Client: What is the target, and where is its site?

Consultant: It is an HxlR family DNA-binding transcriptional regulator from Actinomycetes, possibly just one domain of it. The site is a mostly helical surface with both nonpolar and charged side chains. All structures and binding effects here come from computer prediction, not from experiment.

Client: The target sequence is: MSKWGVRVLLALTDGTHRWGELRREVQGISEKMLASTLRTLEADGLVARTSYPEVPPRVEYALTDLGRELMGHMLPLVQRVAERADGIVQEA

The starting design, a 68-residue minibinder and our first baseline, is: SARIERIRRRFRPMIRFLERLARMLTDEEDRRQAQRHIRGLYRLYRRLIRAARGGEEEEEEEEEEEED

Predicted starting complex, target first:
């Protein structure tokens, strides 16, 4: 799983996202890398893609049950590390 | 098997990366919480391996279910 995979999963913990929202939220990811990452996460069973028959078609991405279980452990750990790093930097 | 190896290739580097991040934590409570989550990740990883192995070992486990 690439570092882009972790970042996409983190973005989806907030809820369902559309392609453009993911691209904006995952800073620095290219369109090609985002597509590849999403395909990988879908293949792993961590992300579900839902296509709504609208005009234009609306495609949304969300965590599966497995993806939510993964993030239930990964998110608190990553957040704690980030909080400690930010706190140290800000209070220096 | 190929499925098991794919799961290992994807999850082990991620968990090891998270372990390295957890090493940045010096507070005892933070490390305890991080360890709990890392153990949860390994537990999930083992479930994924078991599910993938279930397709390969299903014959034995299904037979044990009926083996008596």
């Amino acid at each position: 799983m690439s570092k882009w995979g972790v970042r996409v999963l983190l973005a989806l913990t907030d809820g369902t996202h559309r392609w453009g929202e993911l691209r904006r939220e995952v800073q620095g990811i290219s369109e090609k890398m985002l597509a590849s990452t999403l395909r990988t996460l879908e293949a792993d069973g961590l992300v579900a893609r839902t296509s709504y028959p609208e005009v234009p078609p609306r495609v949304e991405y969300a965590l599966t049950d497995l993806g939510r279980e993964l993030m239930g452990h990964m998110l608190p750990l990553v957040q704690r590390v980030a909080e400690r790093a930010d706190g140290i930097v800000q209070e220096a | 098997s190929a499925r098991i190896e794919r799961i290992r290739r994807r999850f082990r580097p991620m968990i090891r990366f998270l372990e390295r991040l957890a090493r940045m934590l010096t507070d005892e409570e933070d490390r305890r919480q991080a360890q709990r989550h890392i153990r949860g990740l390994y537990r999930l990883y083992r479930r994924l391996i078991r599910a993938a192995r279930g397709g390969e070992e299903e014959e034995e486990e299904e037979e044990e279910e009926e083996e008596d």

How does the candidate L18K+M24L fare?

Consultant: It is predicted to bind far more weakly. In the baseline, the binder's first helix rests Leu18 against target Met74 and Leu77, while its Met24 grazes target Val81. The candidate has no reliable modelled placement, so its contacts are unknown. Burying a charged lysine is a plausible cause, though the edits are not separated.

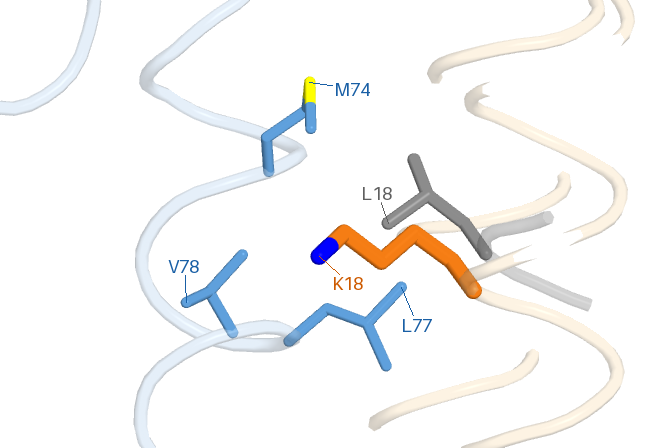
L18K near target Met74, Leu77 and Val78, with the old side chain gray, the new one orange and target residues blue. In every panel, a dashed line is a polar contact in that particular model; some don't hold up in repeat predictions, and the text doesn't count them.

Client: What about G40R?

Consultant: Predicted affinity decreases sharply. Gly40, in the binder's second helix, only brushes target His73, and with arginine no dependable complex emerges. There may be too little room for a long, charged side chain.

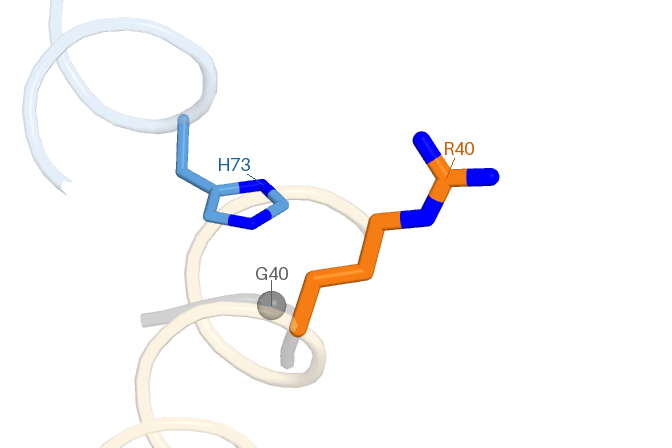
G40R beside target His73.

Client: And M14Y+L41V?

Consultant: This pair is predicted to strengthen binding and becomes the baseline. In the first helix, Met14 touches target Met1, Leu70 and Met74; Tyr14 keeps these and adds Val6, Leu9 and Leu46. In the second, Val41 retains the contact with target His73 and adds Leu70. Binder Phe17 also gains target Met74 and Val78, and Pro13 gains Met1, while Ile38 loses Leu77. The aromatic ring probably fills a nonpolar hollow better, but neither edit can take sole credit.

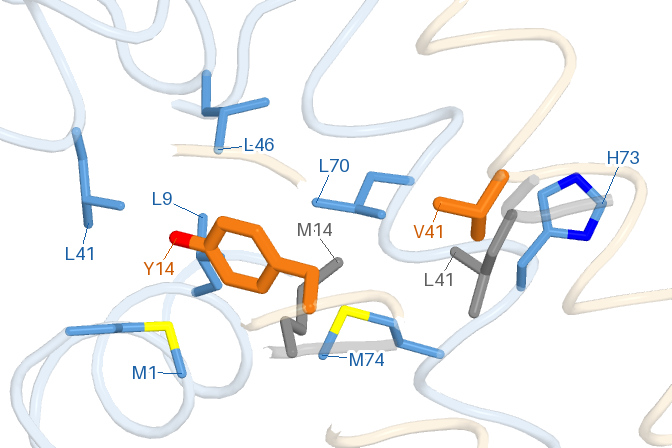
M14Y+L41V among target Met1, Leu9, Leu46, Leu70, His73 and Met74.

Client: What does R10F do?

Consultant: It is predicted to weaken binding. Arg10, in the binder's first helix, forms a salt bridge with target Asp44. Phenylalanine still lies against that aspartate but offers it no polar partner, which likely explains the loss.

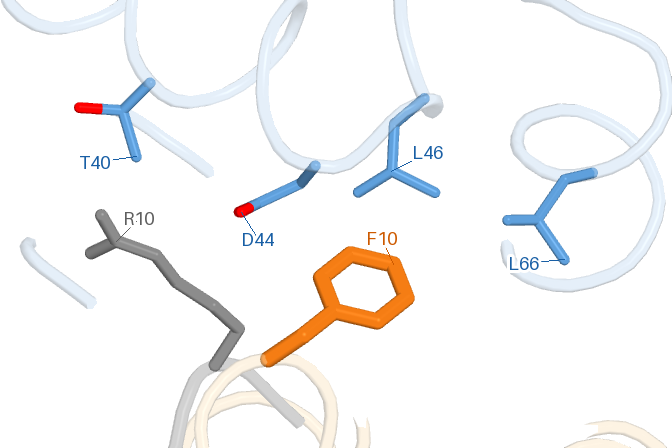
R10F near target Thr40, Asp44, Leu46 and Leu66.

Client: How about A22I?

Consultant: The candidate is predicted to bind worse. At this first-helix position, alanine and isoleucine alike make only faint contact with target Leu77, and binder Tyr14 loses target Met1. The branched side chain may disturb the binder's own packing, but the contacts leave the cause unclear.

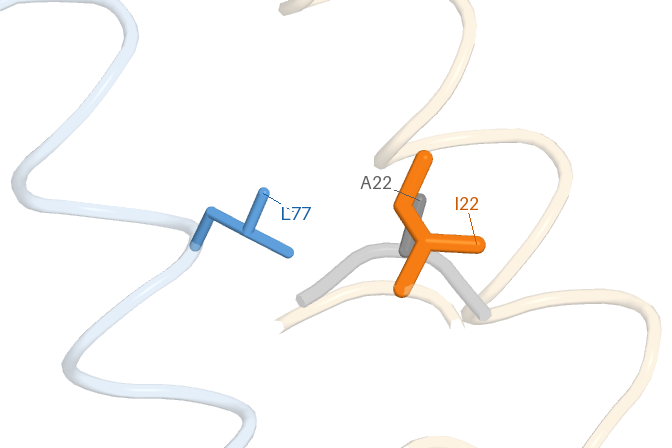
A22I beside target Leu77.

Client: What happens with L25V?

Consultant: Predicted affinity decreases. From the loop between the binder's helices, Leu25 leans on target Arg80, Val81 and Arg84. Valine only skims Leu77 and Val81, so it seems too short to cover this patch.

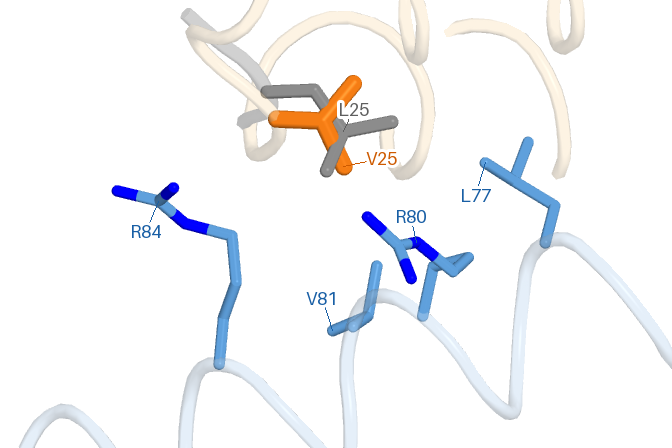
L25V near target Leu77, Arg80, Val81 and Arg84.

Client: And F17Y+H37Y?

Consultant: Together they are predicted to be deleterious. In the binder's first helix, Phe17 contacts target Val6, Met74 and Val78, and tyrosine loses Val78. In the second, His37 sits against target His73 and Pro76 and hydrogen bonds to His73; tyrosine drops that bond but adds Leu77. An added hydroxyl might fit poorly at either spot, and this candidate cannot say which.

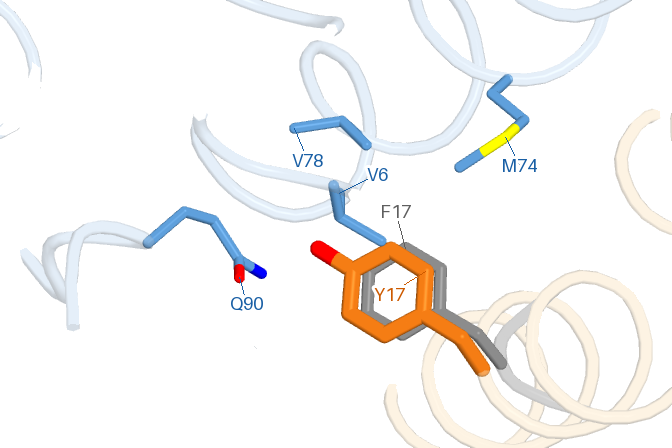
F17Y near target Val6, Met74 and Val78.

Client: What does L18M bring?

Consultant: It is predicted to bind more tightly, and the new baseline carries it. Binder Met18 keeps leucine's contacts with target Met74 and Leu77 and also reaches His73. A flexible, unbranched side chain may settle better against this helix while staying nonpolar.

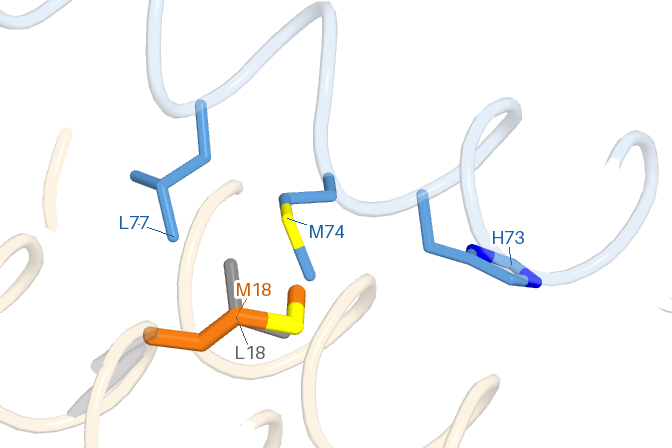
L18M against target His73, Met74 and Leu77.

Client: How does Y14M+G40S compare?

Consultant: The pair is predicted to bind more weakly. Returning binder position 14 to methionine keeps target Leu70 and Met74 but gives up Met1, Val6, Leu9 and Leu46. Binder Ser40 makes fuller contact with target His73 than glycine does. Emptying the hollow is a likely cost, though serine may contribute too.

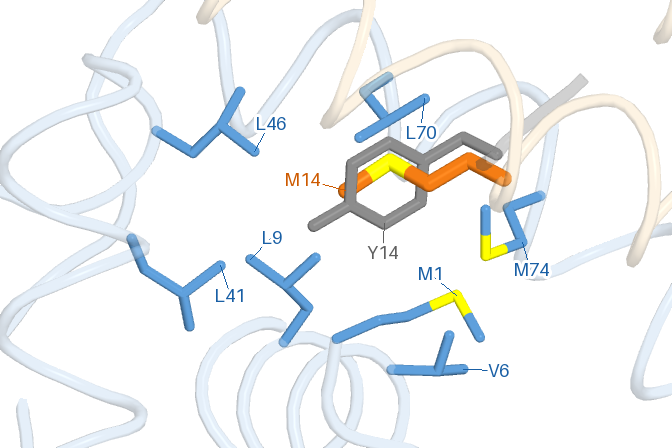
Y14M among target Met1, Val6, Leu9, Leu46, Leu70 and Met74.

Client: What about G40L?

Consultant: It is predicted to weaken binding, even though binder Leu40 presses on target His73, which glycine hardly meets. Every candidate with a side chain here ranks below its baseline, suggesting that the helices need to approach closely.

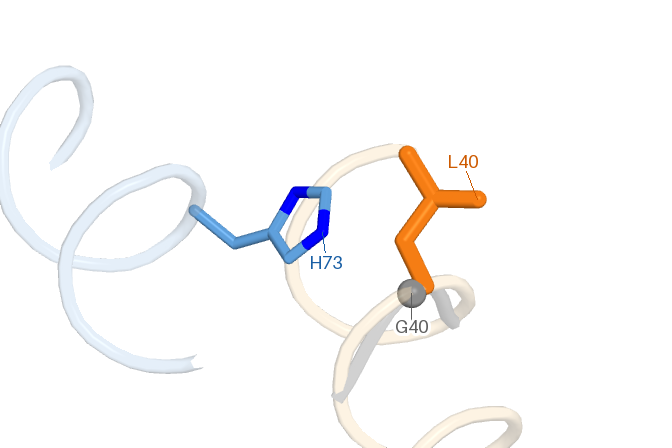
G40L beside target His73.

Client: And R10T?

Consultant: This edit is predicted to be beneficial and joins the baseline. By now, binder Arg10 is modelled hydrogen bonding to the backbone of target Asp44. Threonine stays against that residue and hydrogen bonds to it too. Considering phenylalanine's result, a polar partner seems to matter more than a positive charge, and a short one may be easier to hold in place.

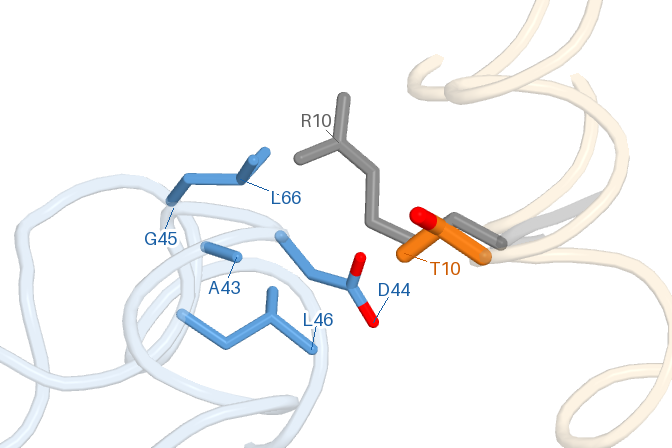
R10T near target Ala43, Asp44, Gly45 and Leu46.

Client: What does H37S change?

Consultant: It is predicted to be neutral, so the baseline stands. Binder Ser37 gives up histidine's packing against target His73 and Pro76 but hydrogen bonds to the His73 backbone. Binder Met18 also loses His73, which suggests that this contact alone does not explain methionine's advantage.

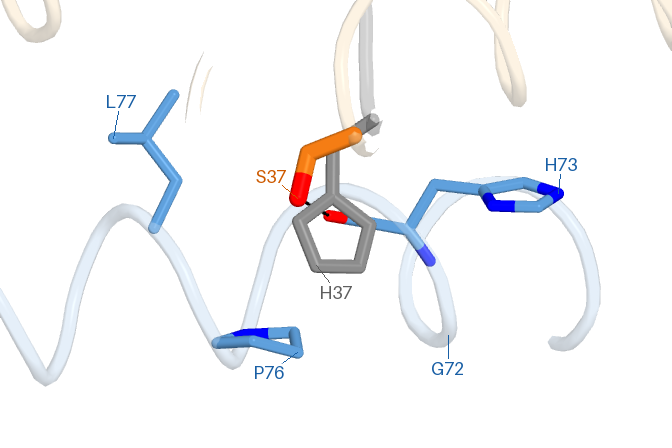
H37S near target Gly72, His73, Pro76 and Leu77.

Client: How about D27I?

Consultant: Predicted affinity is essentially unchanged, and the edit is not kept. Asp27, in the binder's loop, forms a salt bridge with target Arg84, whereas isoleucine simply rests against it. The bridge may be worth little, or the new packing may compensate.

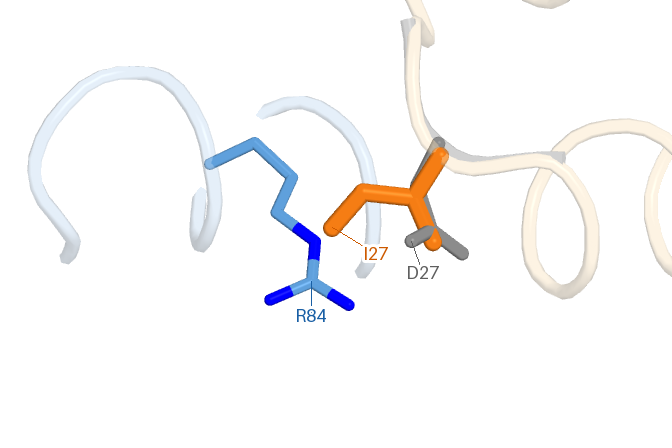
D27I beside target Arg84.

Client: And R6Y?

Consultant: It is predicted to bind worse. Arg6, early in the binder's first helix, has only glancing contact with target Ala43 and Asp44. Tyrosine lies against Ala43 and hydrogen bonds to Asp44, so the contacts do not account for the decline. Losing a positive charge near the aspartate is one possibility.

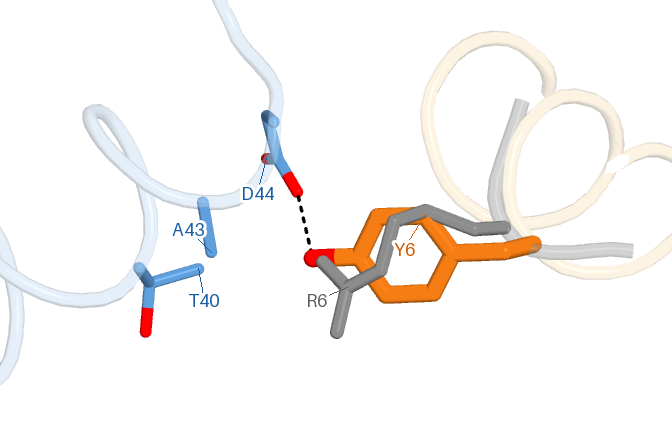
R6Y near target Thr40, Ala43 and Asp44.

Client: What comes of L48V?

Consultant: The candidate is predicted to bind about as well as the baseline, which stays. Leu48, in the binder's second helix, sits against target Leu66, and valine scarcely reaches it. That contact apparently contributes little.

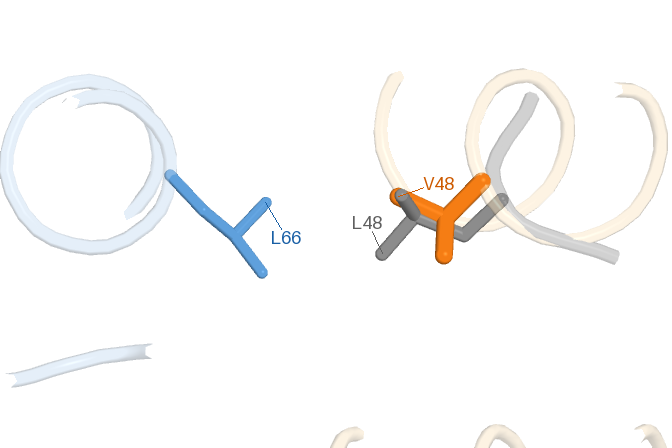
L48V beside target Leu66.

Client: What about H37F?

Consultant: It is predicted to be neutral and is not carried forward. Binder Phe37 keeps the packing against target His73 and Pro76 and adds Leu77, but loses the hydrogen bond. Since serine is also tolerated, this position seems to need neither a ring nor that bond in particular.

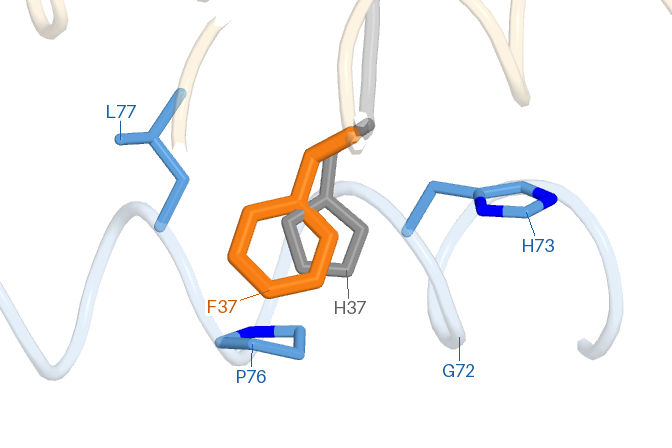
H37F near target Gly72, His73, Pro76 and Leu77.

Client: And L21A+H37N?

Consultant: Predicted affinity decreases. Leu21, in the binder's first helix, nestles against target Leu77, Val78 and Val81, while alanine barely reaches Leu77 and Val81. Binder Asn37 touches target His73 and Leu77 but loses Pro76 and the hydrogen bond, and binder Met18 loses His73. Given the tolerance at position 37, shrinking Leu21 is the likelier cause, though it is not isolated.

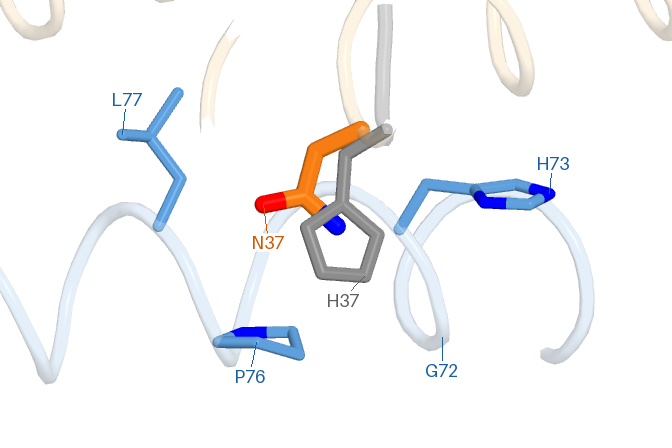
H37N near target Gly72, His73, Pro76 and Leu77.

Client: How does F17V do?

Consultant: Predicted affinity holds about level, and the baseline keeps phenylalanine. Binder Val17 retains target Val6 and Met74 and loses Val78. Tyrosine loses that same contact in F17Y+H37Y, so its absence alone probably does not explain that pair's result.

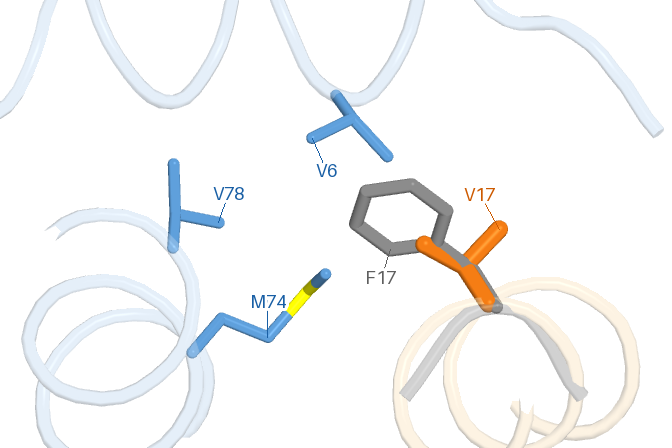
F17V near target Val6, Met74 and Val78.

Client: What about M18L+L25E?

Consultant: It is predicted to bind far worse. Binder Leu18 keeps target Met74 and Leu77 but loses His73. Binder Glu25 stays against target Arg80 and forms salt bridges with Arg80 and Arg84, but gives up Val81. Elsewhere, binder Met24 trades target Val81 for a backbone hydrogen bond with Arg84, Asp30 loses its bridge to Arg84, Gln33 bonds to Arg80, and Tyr14 regains Met1. M18L undoes an earlier gain, and the new polar contacts probably fail to repay uncovering Val81, but each edit's share is uncertain.

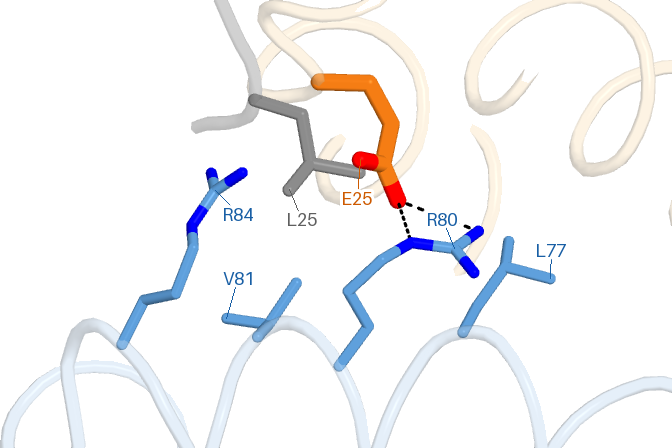
L25E near target Leu77, Arg80, Val81 and Arg84.

Client: Which design is best overall?

Consultant: The one carrying R10T+M14Y+L18M+L41V. It is predicted to bind far better than the start, with a confidently modelled interface. Its sequence is: SARIERIRRTFRPYIRFMERLARMLTDEEDRRQAQRHIRGVYRLYRRLIRAARGGEEEEEEEEEEEED

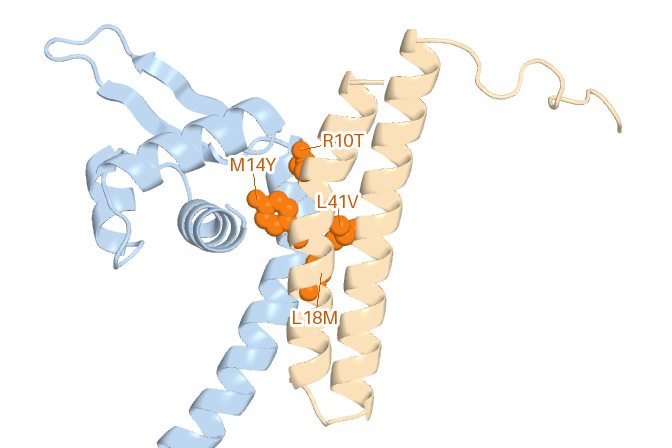
The final complex, with the target pale blue, the binder pale orange and side chains that differ from the start as orange spheres.

Client: So what does this target want from a binder?

Consultant: The predictions favor a continuous nonpolar face. Binder Tyr14, which arrives together with Val41, fills the hollow lined by target Val6, Leu9, Leu46, Leu70 and Met74. Flexible Met18 lies along target Met74 and Leu77, and leucines at binder positions 21 and 25 cover the area around target Val81. At binder position 10, they favor a small hydrogen-bonding side chain facing target Asp44.

The best design also pairs binder Asp30 with target Arg80 and Arg84, and binder Arg47 with target Glu69, though no candidate edits either. Binder positions 17, 27, 37 and 48 tolerate some substitutions.

The predictions argue against replacing binder Gly40, enlarging Ala22, putting aromatic rings at positions 6 or 10, or shortening the leucines at 21 and 25. Candidates with a charge at 18 or 25 are predicted to bind far worse, although each carries a second edit. Extra contacts alone are no guarantee of better predicted binding.